# A helical minibinder on the surface of a cupin

The surface this binder covers, on a cupin from Eubacteriales, is made of short strands and their flanking loops, with charged side chains scattered among hydrophobic ones. The binder is 91 residues long and meets it with three helices. Structures are computed rather than measured, as is every verdict on whether a mutation helps, harms or preserves binding.

Target: MIEKYFYNGEDFSVAMQYENWKIGLLRYSERFSKFDRLERHLLTDEAFILLDGTATLYTDTEVVEMEKCVVYNIKKAGWHHITVSKDATVMVVENSNTCDENTEIKFI

Starting binder: GMPFQDAYKTLPPEKRRLMAKMLLAVRQAAKKMEDPEDKEAAYRLIHLMQDKAPEKPKLIEKVVEILDEEHKKGPLSVETIKALVKLIESN

The two are predicted to dock like this:
Amino acid sequence: MIEKYFYNGEDFSVAMQYENWKIGLLRYSERFSKFDRLERHLLTDEAFILLDGTATLYTDTEVVEMEKCVVYNIKKAGWHHITVSKDATVMVVENSNTCDENTEIKFI
Amino acid sequence: GMPFQDAYKTLPPEKRRLMAKMLLAVRQAAKKMEDPEDKEAAYRLIHLMQDKAPEKPKLIEKVVEILDEEHKKGPLSVETIKALVKLIESN
Repeated sequence: MIEKYFYNGEDFSVAMQYENWKIGLLRYSERFSKFDRLERHLLTDEAFILLDGTATLYTDTEVVEMEKCVVYNIKKAGWHHITVSKDATVMVVENSNTCDENTEIKFI
Repeated sequence: GMPFQDAYKTLPPEKRRLMAKMLLAVRQAAKKMEDPEDKEAAYRLIHLMQDKAPEKPKLIEKVVEILDEEHKKGPLSVETIKALVKLIESN
């Protein structure tokens, strides 16, 4: 049996989770409209894959204009943020263990 | 309004990357500032560059060029940052 999981809304939501991993879909929202903060997840790497549109990925020391269908992995505890175009879709893969208690945000 | 990413969408990827690099450079300078008012000016520049890019793309392109030239000389100074805030706000 083939299962299908959709998220066609704004911002970010987990589309599917199984045991140790989860896949989210990230789209435009005010949160992803500009570089005004950085986030980090203390217990997981986080992979970003641009599927459509454009996106820029920031860390504390690097900036990258994402290429489609390339995997960009943020190492565990790495400060990062992403900004996206209104037509963008970005796939996000991380460990299921991510929650508010092990996620930090700092605003600019 | 139009997001910053869409305002720069039609530019070559290297120009979008330069804008983002300069946003990061201003933030790195802000992290080294001790005076809260100086930090506030740096954060204000980061917001202004992104907020004004859709409305005044040529002005923001000039601001990015100035930042790029100054950053080649070393870390961005408080003086440069405050001058660019004033430039954007007066235009």

Each step mutates the best design so far, the parent. Mutations come in pairs, so their separate effects can only be inferred.

## Helix 1 and the start of helix 2

Do D6S and K9M, both in helix 1, weaken binding? Yes, the predicted loss is large. The binder's Asp6 lies against target Ser85 and Lys86, hydrogen bonding to the latter's backbone, while its Lys9 forms a salt bridge with target Asp87. Serine is shorter and methionine uncharged, but without a reliable model of the new complex we cannot say which matters. The starting design remains the parent.

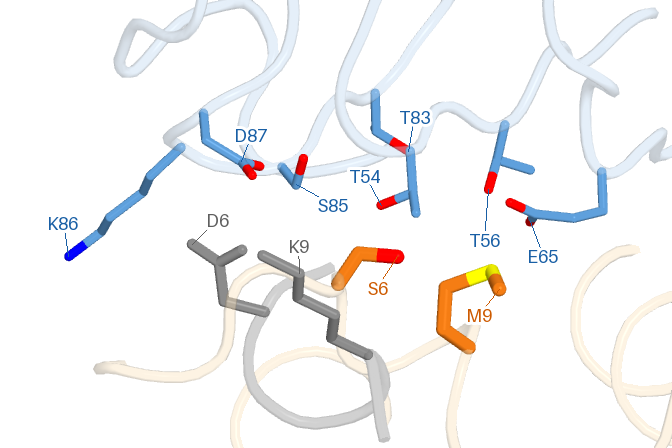
D6S and K9M near target Ser85, Lys86 and Asp87, with old side chains gray, new ones orange and target residues blue. Dashes in these pictures mark polar contacts in a single prediction; a bond that most other predictions lack is treated as absent in the text.

What would you predict for target engagement after P3S and K9Q? Probably stronger engagement. Ser3, in the binder's opening loop, touches target Tyr28 and Lys86 just as proline did. Gln9 gives up the salt bridge and rests on target Thr54, and the binder's Tyr8 gains a hydrogen bond to target Glu65. The bridge to Asp87 thus appears dispensable. Both mutations are carried forward.

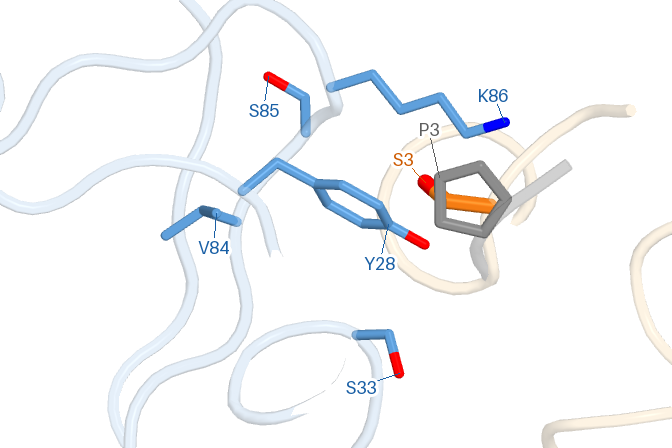
P3S beside target Tyr28, Ser85 and Lys86.

Do F4W and R16N reduce affinity? Yes, predicted affinity falls sharply, and no convincing complex emerges. The binder's Phe4 only grazes target Ser33 and Tyr58, which need not mean there is room for tryptophan. Its Arg16, in helix 2, forms a salt bridge with target Glu65 that short, neutral asparagine cannot replace. We keep the parent.

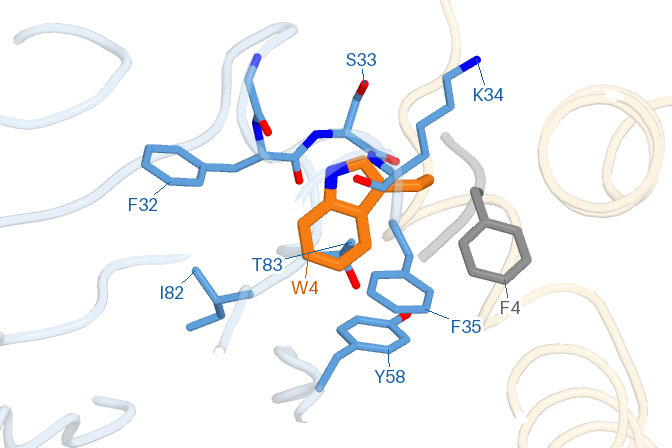
F4W, laid onto the parent's pose, near target Ser33, Lys34, Phe35 and Tyr58.

## Around target Phe35, Ile108 and Glu65

Do R27L in helix 2 and I46Y in helix 3 weaken binding? Yes, in the model they do. The binder's Arg27 lies across target Phe35 and Ile108 and pairs with Asp60, whereas leucine reaches only Ile108. Tyr46 keeps isoleucine's contact with Ile108 and adds packing and a backbone hydrogen bond at Phe35, but the binder's His47 loses its bond to target Lys34. Leucine may cover too little of this patch. Neither mutation is kept.

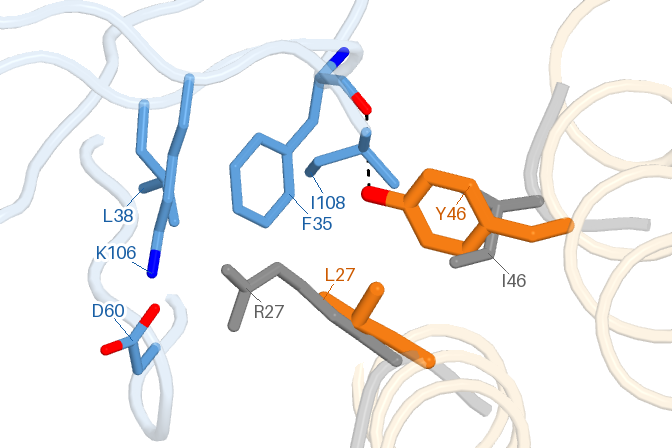
R27L and I46Y among target Phe35, Asp60 and Ile108.

What should F4L and Y8E, in helix 1, do to engagement? Probably weaken it greatly, as the binder's placement becomes uncertain. Leucine shrinks the lightly engaged Phe4. Glutamate replaces the binder's Tyr8, which packs against and hydrogen bonds to target Glu65, so it would plausibly set one negative charge against another. The parent stands.

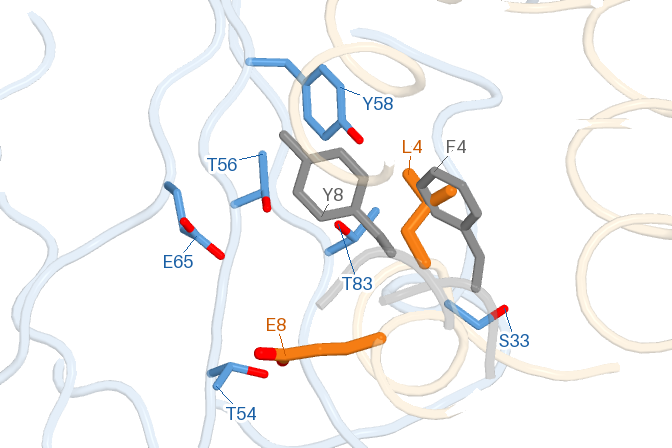
F4L and Y8E near target Ser33, Tyr58 and Glu65.

Do Y8N and Y43F reduce affinity? Yes, computed affinity drops steeply, with no dependable pose. Asparagine is neutral, but probably too short to do Tyr8's job at target Glu65. In helix 3, phenylalanine retains the ring that Tyr43 lays on target Ile108 and loses only the hydroxyl. Suspicion falls on position 8, though it is unproven, and both mutations are dropped.

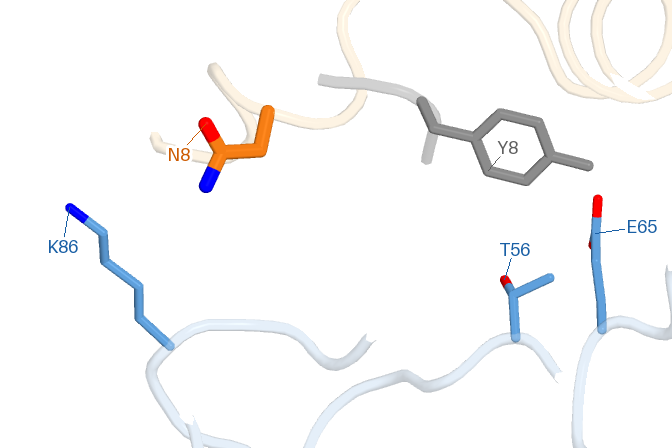
Y8N, laid onto the parent's pose, near target Thr56 and Glu65.

## Helices 2 and 3 along the target's strand and loops

Do L24Y and Y43M weaken binding? Yes, severely by prediction, leaving no trustworthy complex. The binder's Leu24, in helix 2, sits on the target strand at Glu62 and Val63, where tyrosine may be too bulky. Methionine meanwhile removes the ring that meets target Ile108. The parent is unchanged.

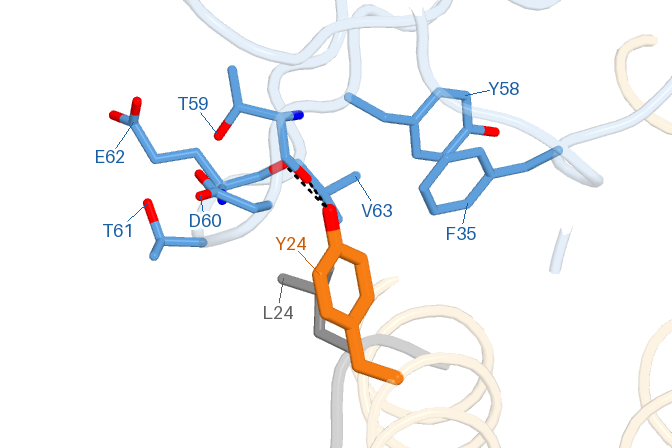
L24Y beside target Thr61, Glu62 and Val63.

How would you expect engagement to respond to L24S and D51Q? Probably with a large decline, and the binder finds no clear placement. Serine offers little of leucine's hydrophobic surface to target Val63. Glutamine removes the charge with which Asp51, in helix 3, pairs with target Lys34. Either loss could be responsible, and we keep neither mutation.

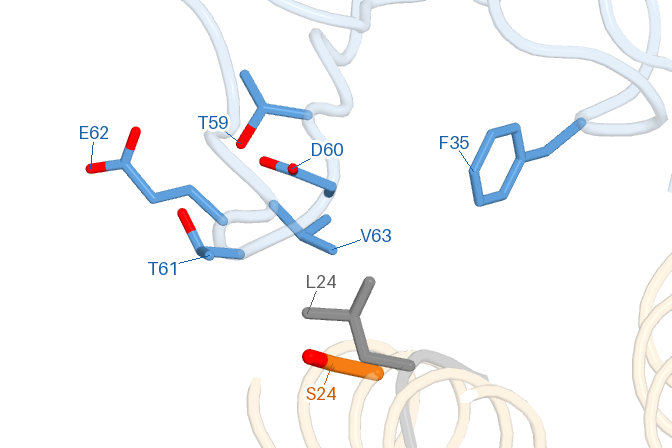
L24S beside target Thr61, Glu62 and Val63.

Do R27G and Q50E reduce affinity? Yes, the modelled decrease is large and the pose unresolved. Glycine strips away the side chain covering target Phe35 and Ile108, and may loosen helix 2. Gln50, in helix 3, packs on target Lys34 and Phe35 and hydrogen bonds to the Phe35 backbone. Glutamate has the same shape but cannot donate a hydrogen bond. The parent stays.

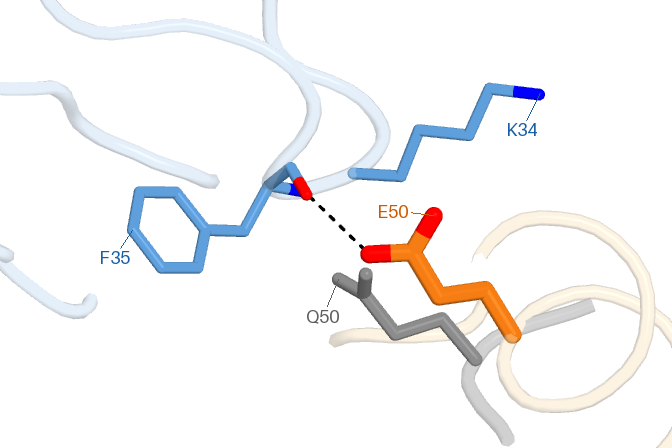
Q50E next to target Lys34 and Phe35.

Do F4M and L24R weaken binding? Yes, the prediction is far poorer and gives no credible pose. Methionine removes the binder's ring at position 4. Arginine might seem suited to target Glu62, but it also puts a charge against Val63. Larger, smaller and charged replacements all suggest that this site prefers leucine, although each came with another mutation. We retain the parent.

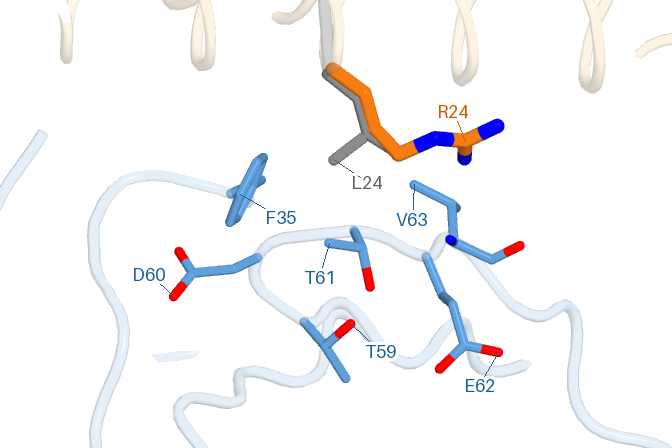
L24R, laid onto the parent's pose, near target Asp60, Glu62 and Val63.

What would you predict for engagement with R27F and A53G? Probably stronger engagement. Phe27 gives up arginine's salt bridge to target Asp60 but still touches that residue, keeps Phe35 and Ile108, and reaches Leu38. It also removes a positive charge near target Lys106. A broad ring seems to suit this patch, covering more than leucine did. Position 53 in helix 3 has no steady contact before or after, so contacts cannot reveal glycine's share. Both mutations enter the parent.

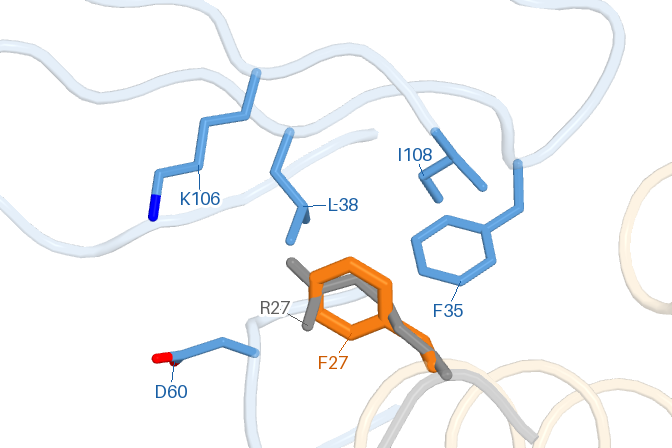
R27F among target Phe35, Leu38, Asp60, Lys106 and Ile108.

Do F27Y and Q28R reduce affinity? No, predicted affinity increases. Tyr27 no longer packs on target Asp60, but holds Phe35, Leu38 and Ile108 and adds a hydrogen bond to Lys106. Next to it in helix 2, Gln28 only brushed target Asp60 and Thr61, while arginine settles against both. Either gain could explain the result, and both mutations are carried forward.

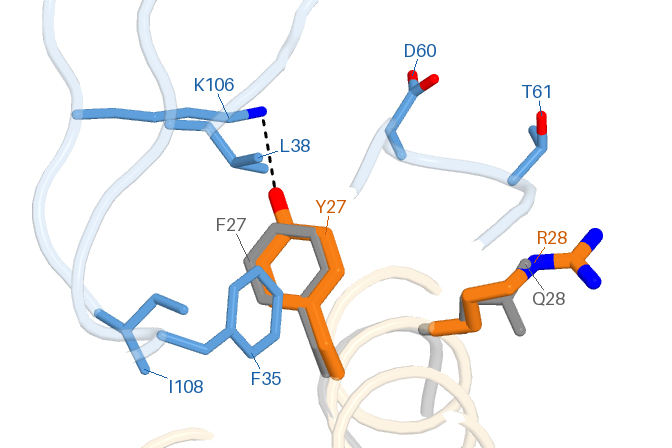
F27Y and Q28R near target Phe35, Asp60, Thr61 and Lys106.

## The flanks and the target's Ser33–Phe35 loop

Do D6Y and L23F weaken binding? Yes, according to the model. In helix 2, Phe23 rests on target Phe35, which leucine hardly reached. Tyr6 still touches target Lys86 but loses the salt bridge that Asp6 makes in this parent. The binder's Gln5 and Gln9 also lose hydrogen bonds to target Ser33 and Thr54. These losses along helix 1 may outweigh the added packing, and the parent stands.

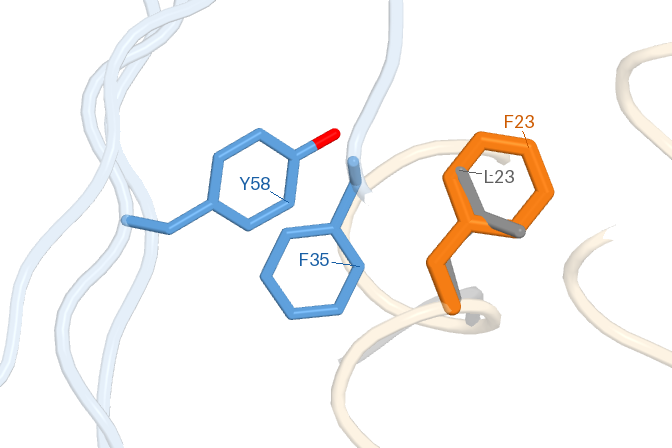
L23F near target Phe35 and Tyr58.

What should R28I and Q50N do to engagement? Probably weaken it. Ile28 touches target Thr61 but no longer Asp60, and the binder's Leu24 loses contact with both. Asn50 keeps the hydrogen bond to the target's Phe35 backbone and the contact with Lys34, but stops packing on Phe35. Both positions seem to benefit from reach, and neither mutation is kept.

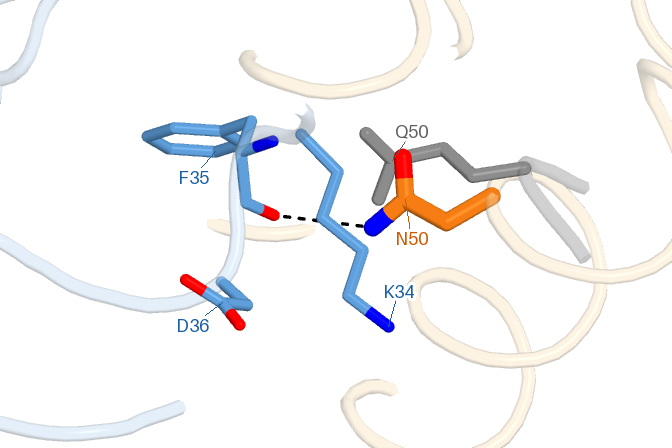
Q50N next to target Lys34, Phe35 and Asp36.

Do Q5M and K21A reduce affinity? No, predicted affinity looks about steady. Met5 keeps glutamine's packing on target Tyr28, Ser33 and Val84 and adds Thr83, perhaps offsetting the lost hydrogen bond to the Ser33 backbone. Position 21 in helix 2 scarcely meets target Val63 as either lysine or alanine. With no clear gain, the parent stays.

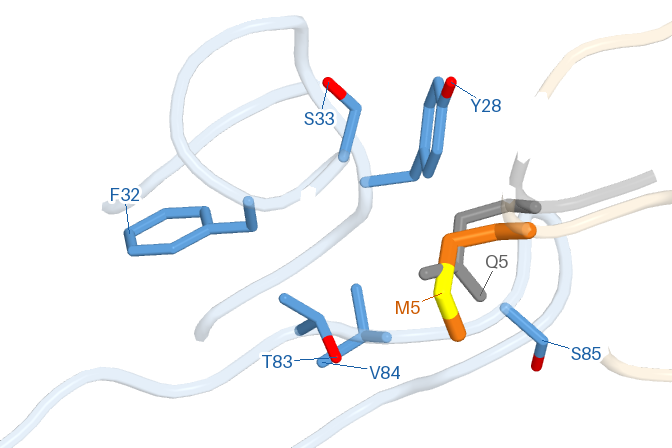
Q5M among target Tyr28, Ser33, Thr83 and Val84.

Do Q50F and D51L weaken binding? Yes, the expected loss is large, and no reliable complex is found. These hydrophobic side chains can supply neither Gln50's hydrogen bond to the target's Phe35 backbone nor Asp51's salt bridge to target Lys34. This loop probably needs polar partners, and both mutations are dropped.

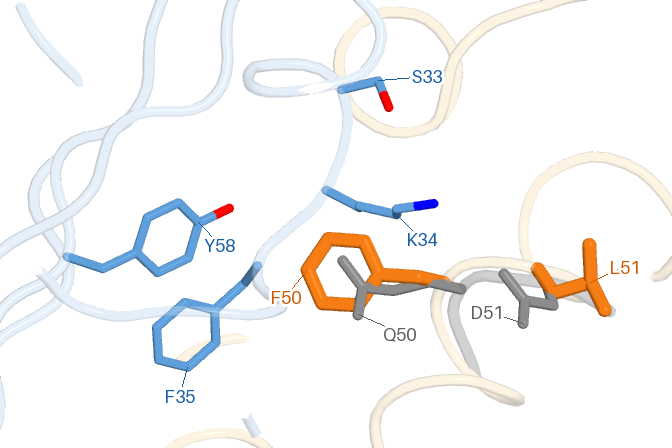
Q50F and D51L against target Ser33, Lys34 and Phe35.

## What this target wants

The best design overall carries P3S, K9Q, R27Y, Q28R and A53G. It is predicted to bind far better than the start, with a confidently modelled interface.

Final binder: GMSFQDAYQTLPPEKRRLMAKMLLAVYRAAKKMEDPEDKEAAYRLIHLMQDKGPEKPKLIEKVVEILDEEHKKGPLSVETIKALVKLIESN

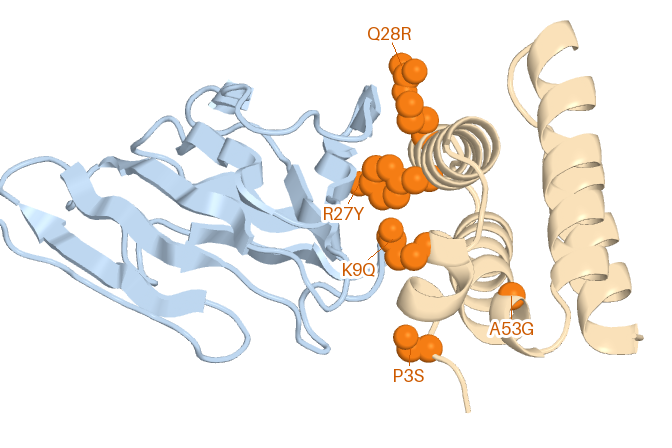
The final complex, with the target pale blue, the binder pale orange and side chains that differ from the start as orange spheres.

In helix 2, the predictions favor an aromatic ring at binder position 27 over target Phe35, Leu38 and Ile108, with tyrosine also reaching Lys106. They favor leucine at 24 against target Val63 and a long side chain such as arginine at 28 along Asp60 and Thr61, where the binder's Lys31 supplies a salt bridge to Asp60.

In helix 1, they favor Asp6 opposite target Lys86, Tyr8 at Glu65 and Gln9 at Thr54. In helix 3, they favor Gln50 and Asp51 as polar partners for target Phe35 and Lys34, with Tyr43, Ile46 and His47 gathered around Ile108.

Binder positions 5 and 21 appear to allow some variation. With the caution that every mutation was tested in a pair, the predictions argue against small side chains at 27, shortening or removing the amide at 50, losing the charge at 6 or 51, and replacing Phe4, Tyr8, Leu24 or Tyr43.